# Mutating a minibinder against a RimJ/RimL family N-acetyltransferase

The target was a RimJ/RimL family protein N-acetyltransferase from Pseudomonadota.

Target sequence: MFKLAARYSLAKLSPVETARLRLAPLVPGDAEAVRALTDDPAITGAIDFLPSPFTLAAARGLIGPAKIRKDCFLGARTRADNELVAIVGLHLRGDHAVELGYWVGGGARGQGYGAEAVTGAVGLLRERFPHRFLIAECRPENTASVGLLTKVGFRDTGDEGHRPGRRIFAYEAKPD

Starting binder: MTNEQIDRIAAAFAKFYEETGKADSVEAVQLRGLIEAKDYKLARILLKQQIRIEVPKHPELAKSLR

A model of the two together, with the target as the first chain:
């Protein structure tokens, strides 16, 4: 059954639209846009798995070949101009969690695109993985990321993440 | 919270979910899976969340957690 296999893989995620953005898994044609957005020391210095300088080969590495996947990178493109403004990384963690990470292009910061993109990704993940816990890690002194995660609905758990100095933030679905 | 405390509190929540008709809720399924996998870090995080949300609504639950 589609749903059982889908719960162990990030392959073939459906695109989702927000007010200003369309989120979709990166495809090979995105490679140069991903390179241009990501080759920024402020981004590569903050995210351990992103090499600096960030090359076209590295961008293709984020896209990867089609197969069962434990990681997926969504490109967030503006609906008006099809401009790549942010990337949301999705990572399966065992059978019970998904970790999210994100980065916003330098020219696109300060416009709420990060929060909008992460909100859209959360919606997609809750539909695809209704029983996985959703987490993110960031340093508490990274006030921009803390603010974004809080706005989207994550709460600082007080627990240390995989690296010293990072806290786990956990998504809390709001009942109504 | 120790792993033993986590197991005890999780059992109290499992009973609460059954008694309130929430055994198939997202949080009940999540908790059961995390405890079975012995993922005590995530189980603790979920339990702290559920204590904050449910205990104010259900004072009887607070008694069972003591």
């Amino acid at each position: 059954m589609f749903k059982l296999a889908a719960r162990y893989s990030l392959a073939k995620l459906s695109p989702v639209e927000t007010a200003r953005l369309r989120l979709a898994p990166l495809v090979p044609g995105d490679a140069e846009a991903v390179r241009a957005l990501t080759d920024d020391p402020a981004i590569t210095g903050a995210i351990d798995f992103l090499p600096s300088p960030f090359t076209l080969a590295a961008a293709r590495g984020l896209i990867g070949p089609a197969k069962i996947r434990k990681d997926c990178f969504l490109g967030a493109r503006t609906r008006a101009d099809n401009e790549l403004v942010a990337i949301v990384g999705l990572h399966l963690r065992g059978d019970h969690a998904v970790e999210l990470g994100y980065w916003v292009g330098g020219g696109a910061r300060g416009q709420g695109y990060g929060a909008e993109a992460v909100t859209g990704a959360v919606g997609l993940l809750r539909e695809r993985f209704p029983h996985r816990f959703l987490i993110a890690e960031c340093r508490p002194e990274n006030t921009a990321s803390v603010g974004l995660l809080t706005k989207v609905g994550f709460r600082d758990t007080g627990d240390e993440g995989h690296r010293p100095g990072r806290r786990i933030f956990a998504y809390e679905a709001k009942p109504d | 919270m120790t792993n033993e405390q986590i197991d005890r509190i999780a059992a109290a929540f499992a009973k609460f979910y059954e008694e309130t008709g929430k055994a198939d809720s997202v949080e009940a399924v999540q908790l059961r899976g995390l405890i079975e996998a012995k993922d005590y870090k995530l189980a603790r995080i979920l339990l702290k969340q559920q204590i904050r949300i449910e205990v104010p609504k259900h004072p009887e639950l607070a008694k069972s957690l003591r």

All structures and binding changes were computed by a model, not measured in the lab.

## Helices 2 and 3 of the binder

For the first step, V26K, V29I and R52K, the model expected binding to fall steeply. Binder V26 and V29 had rested against target H131, while binder R52 had formed a salt bridge with target E172 and lain against target R155 despite their like charge. The variant could not be docked with confidence, so no new contacts could be read, and the starting design remained the incumbent.

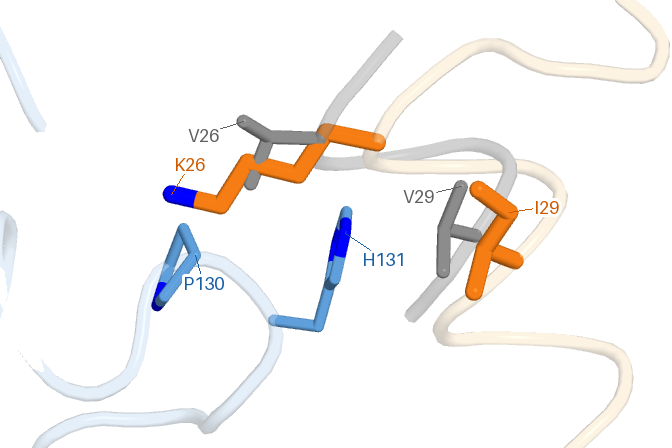
V26K and V29I near target P130 and H131, with old side chains gray, new ones orange and target residues blue. Here and below, any dashes link polar atoms that lie close in one sampled model; a bond that most other predictions lack is treated as absent in the text.

Following G33E in step 2, the complex was predicted to be more stable. The glycine, in helix 2, had offered only a backbone hydrogen bond to target H96. The glutamate instead made a salt bridge with target R7, which probably contributed to the gain. Binder L34 also picked up target F133, and binder L42 reached target H96, although binder I45 left target D159. This variant became the incumbent.

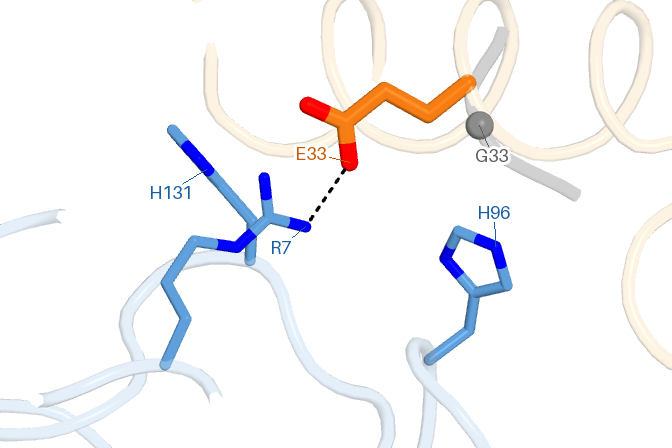
G33E with target R7, H96 and H131.

Incorporating G21D and I45V in step 3 sharply reduced predicted affinity. Loop position 21 had no stable contact with the target before or after. In helix 3, valine touched target F133 and T157 just as isoleucine had. Being shorter, it may have filled the space less well, but the contacts did not explain the loss. Both mutations were discarded.

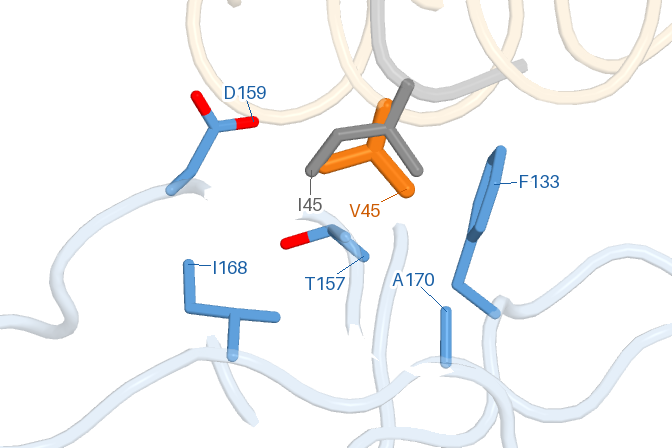
I45V among target F133, T157, D159, I168 and A170.

With V29I alone in step 4, the target was expected to be bound about as well as by the incumbent. Either branched side chain lay against target H131, and the extra carbon added no partner. The mutation was not kept, but its neutrality suggested that the loss in step 1 owed more to V26K, R52K or both.

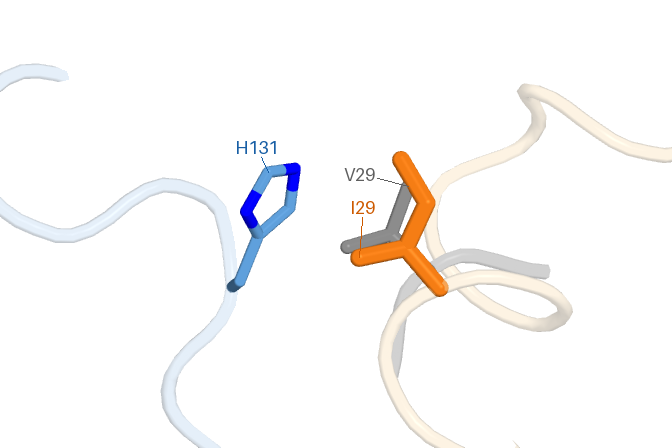
V29I beside target H131.

Step 5 brought Q49Y, R52W and I53N, which badly hurt predicted binding. These helix 3 positions had all faced target E172: Q49 leaned on it, R52 paired with its charge and I53 only grazed it. No reliable complex emerged, and the incumbent stood. Aromatic rings may have suited this charged patch poorly, and tryptophan could not have replaced the salt bridge.

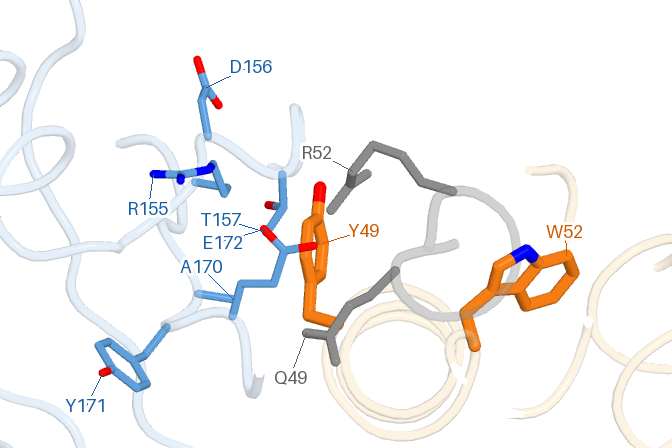
Q49Y and R52W with target R155, D156, T157, A170, Y171 and E172.

In step 6 the binder was altered by L34W, and its modelled grip loosened greatly. The leucine in helix 2 had sat against target H96 and F133. With tryptophan, the model found no convincing placement for the binder, suggesting that the indole was too bulky for the space beside those rings. Leucine stayed.

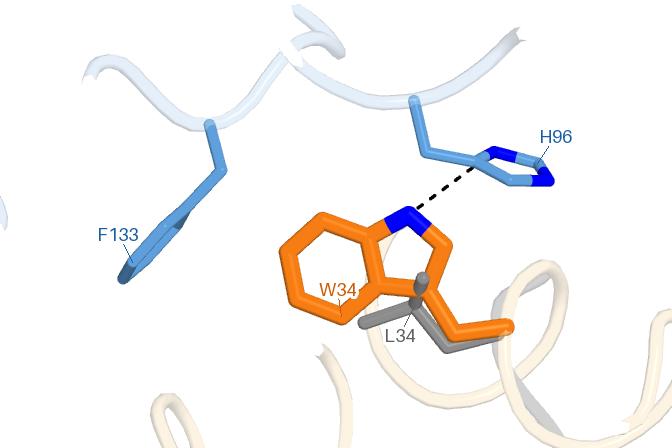
L34W next to target H96 and F133.

## Around target H131 and H96

For step 7, which combined V29I, E33Q and R44W, the model expected binding to rise. Binder I29 kept the contact with target H131. Q33 gave up the salt bridge to target R7 for a hydrogen bond to the backbone of target H131, while W44 lost arginine's salt bridge to target D159 and found no lasting partner. Elsewhere, binder D39 began to touch and hydrogen-bond to target H96, and binder Q30 shifted its hydrogen bond from the backbone of target H131 to that of R132.

Neither salt bridge was evidently essential, though no single mutation could be credited with the gain. All three were carried forward.

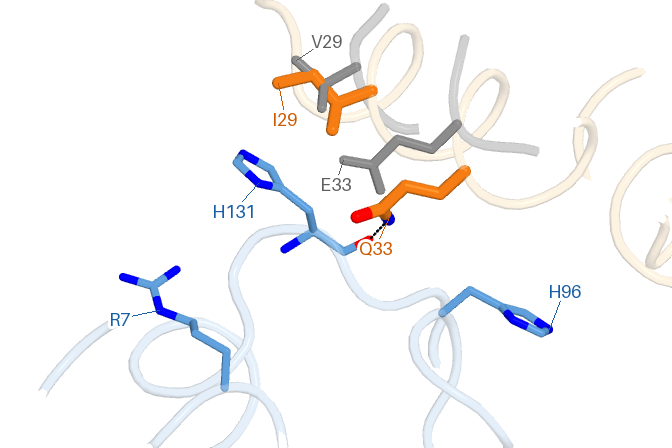
E33Q and V29I with target R7, H96 and H131.

Following I29K and Q30D in step 8, the complex was predicted to be much less stable. Both binder residues had lain against target H131, and Q30 had also touched target F133 and bonded to the backbone of target R132. The variant gave no trustworthy structure and was dropped. Plausibly, charge suited these packed positions poorly, and aspartate lacked glutamine's reach and hydrogen-bond donor.

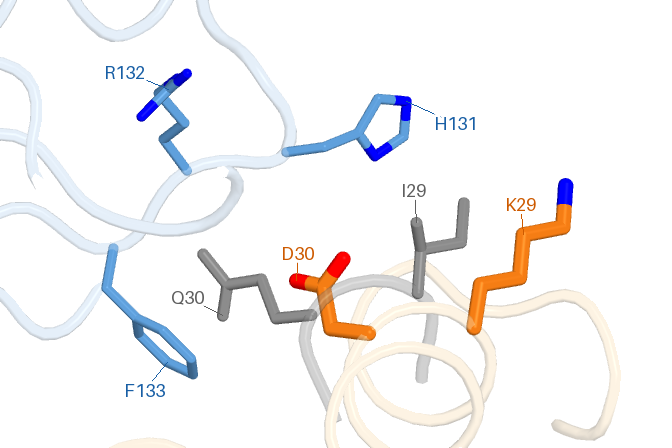
Q30D and I29K with target H131, R132 and F133.

Incorporating D39L and Q49Y in step 9 cut predicted affinity heavily. Binder D39, in the loop between helices 2 and 3, had made a hydrogen bond to target H96 that a leucine side chain could not supply. Binder Q49 had rested on target E172. The binding mode was too uncertain to show which mutation mattered, and neither was kept.

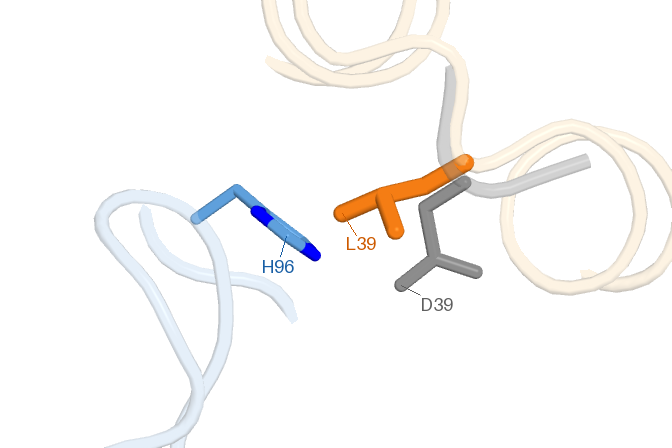
D39L near target H96, with the variant laid onto the earlier design's pose.

With Q33N, L34N and K41D in step 10, the target was expected to be bound far worse than by the incumbent. The shorter N33 lost the hydrogen bond to the backbone of target H131 and settled against target H96. N34 still touched that H96, now with a polar group, while binder D39 lost hold of it. In helix 3, K41 had bonded to the backbone of target E160 and lain along target I168; D41 did neither, perhaps repelled by acidic target D159 and E160. The set was rejected.

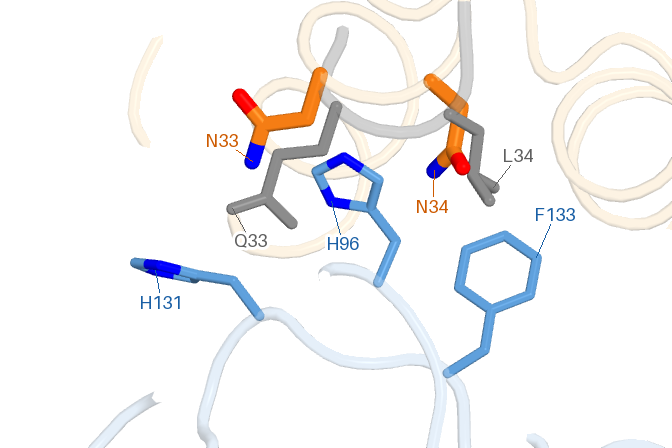
Q33N and L34N with target H96, H131 and F133.

## Target F133, I168 and their neighbours

Step 11 introduced V26S, L42F and Q49N, which greatly hurt predicted binding. Binder S26 gained a hydrogen bond to the backbone of target P130, which valine had only brushed. F42 kept leucine's contacts with target F133 and I135 and added H96, and N49 still met target E172. However, binder Q30 came off target F133, and binder Q33 lost its backbone partner. The larger ring may have displaced helix 2, though it was not tested alone. The incumbent was retained.

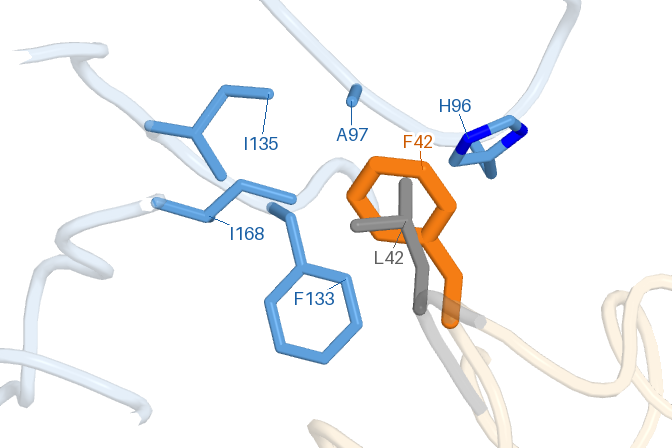
L42F among target H96, A97, F133, I135 and I168.

In step 12 the binder was altered by Q33A and K41H, and its modelled grip loosened. Alanine could not make glutamine's hydrogen bond to the backbone of target H131. Histidine preserved lysine's contacts with target E160 and I168, but would carry less positive charge beside that acidic loop. Either difference might have been responsible, and both mutations were set aside.

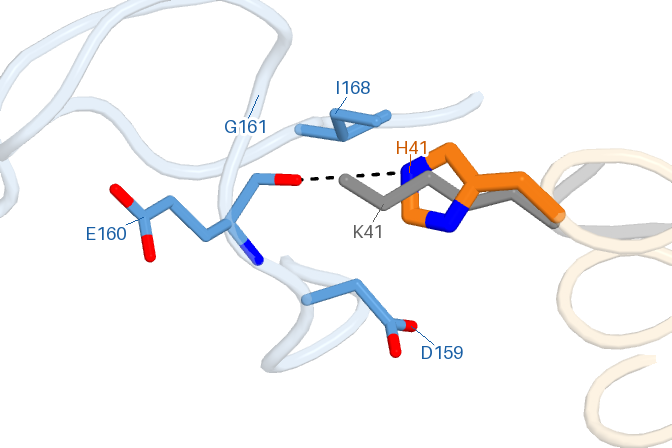
K41H with target D159, E160, G161 and I168.

For L34V and A37L in step 13, the model expected binding to rise. Binder V34 touched both target H96 and F133, where the incumbent's leucine had reached only H96. L37 pressed against target H96, which alanine had scarcely met. The hydrogen bond to the backbone of target H131 passed from binder Q33 to Q30, and binder L42 left target I135. Moving nonpolar bulk one turn along helix 2 may have fitted the histidine ring better, although the mutations were not separated. The pair entered the incumbent.

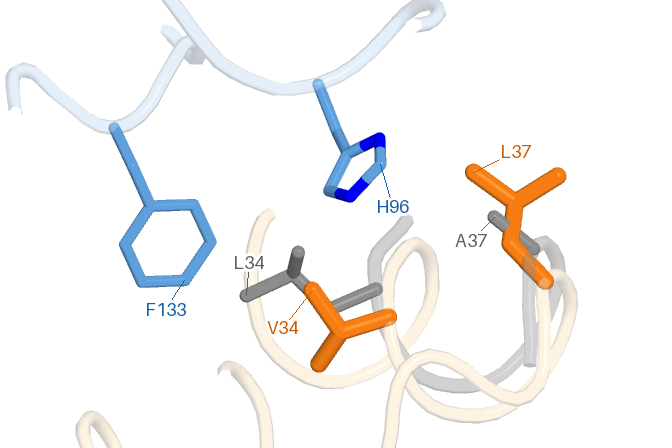
L34V and A37L with target H96 and F133.

Following K41L and R52L in step 14, the complex was predicted to be far less stable. Binder L41 touched target D159 and I168 but lost the hydrogen bond to the backbone of target E160. L52 no longer engaged the target, forfeiting the salt bridge with E172. Stripping positive, hydrogen-bonding groups from beside acidic residues was the likely cost. Neither leucine was kept.

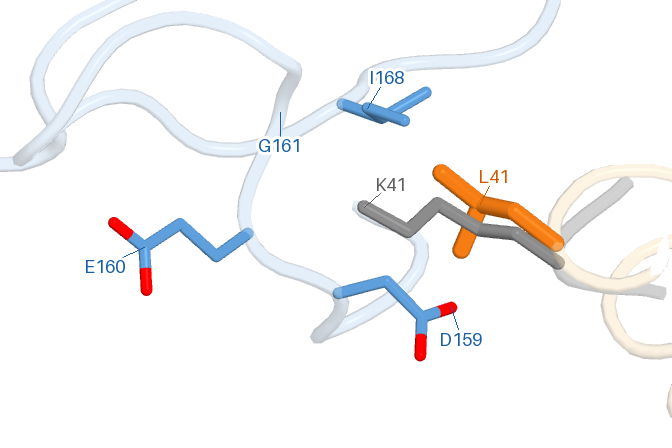
K41L with target D159, E160, G161 and I168.

Incorporating D39G and K41H in step 15 severely reduced predicted affinity, and the model could not settle on a bound arrangement. Glycine removed the side chain that had bonded to target H96 and may have made the loop more flexible. Histidine had preserved K41's contacts in step 12, which cast some suspicion on D39G without isolating it. The incumbent was unchanged.

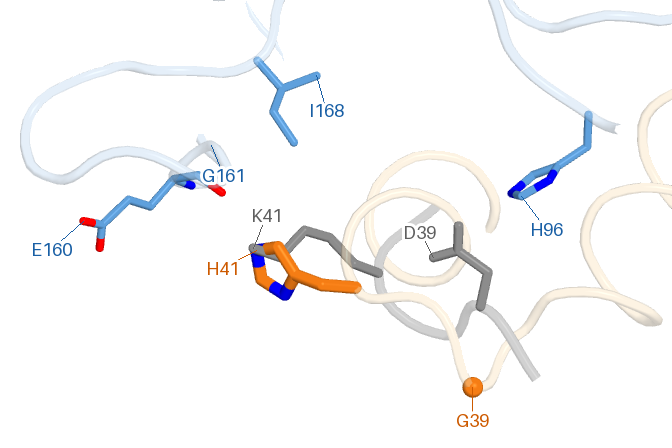
K41H and D39G with target H96, E160, G161 and I168, the variant laid onto the earlier design's pose.

## What the target wanted

The best design came from step 13 and differed from the start by V29I, G33Q, L34V, A37L and R44W. It was predicted to bind far better than the starting design, with a confidently modelled interface.

Final binder: MTNEQIDRIAAAFAKFYEETGKADSVEAIQLRQVIELKDYKLAWILLKQQIRIEVPKHPELAKSLR

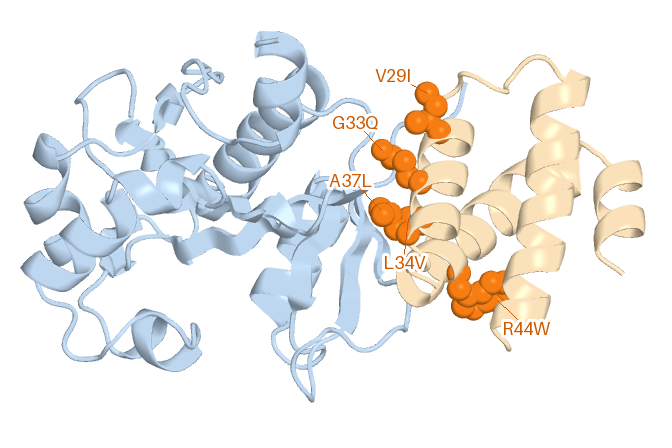
The whole final complex, with the target pale blue, the binder pale orange and side chains that differ from the start as orange spheres.

The predictions favored aliphatic side chains against the target's rings: binder V34 and L37 on H96, binder V34, L42 and L46 on F133, and valine or isoleucine at binder position 29 on H131. Binder I45 covered target T157, D159 and I168.

Around this packing they favored polar partners. Binder Q30 bonded to the backbone of target H131 and R132, and binder D39 to target H96. Along the acidic edge, binder K41 met the backbone of target E160, binder K48 paired with target D159, and binder Q49 and R52 engaged target E172. Glutamate and glutamine at binder position 33 both featured in predicted gains, though Q33 ended without a steady contact, and position 44 did not need its salt bridge.

The clearest thing to avoid was tryptophan at binder position 34. Every variant that replaced binder Q30, D39, K41, L42, I45, Q49 or R52 also lost predicted affinity, but always alongside other mutations, so the case for keeping each of those residues was less direct.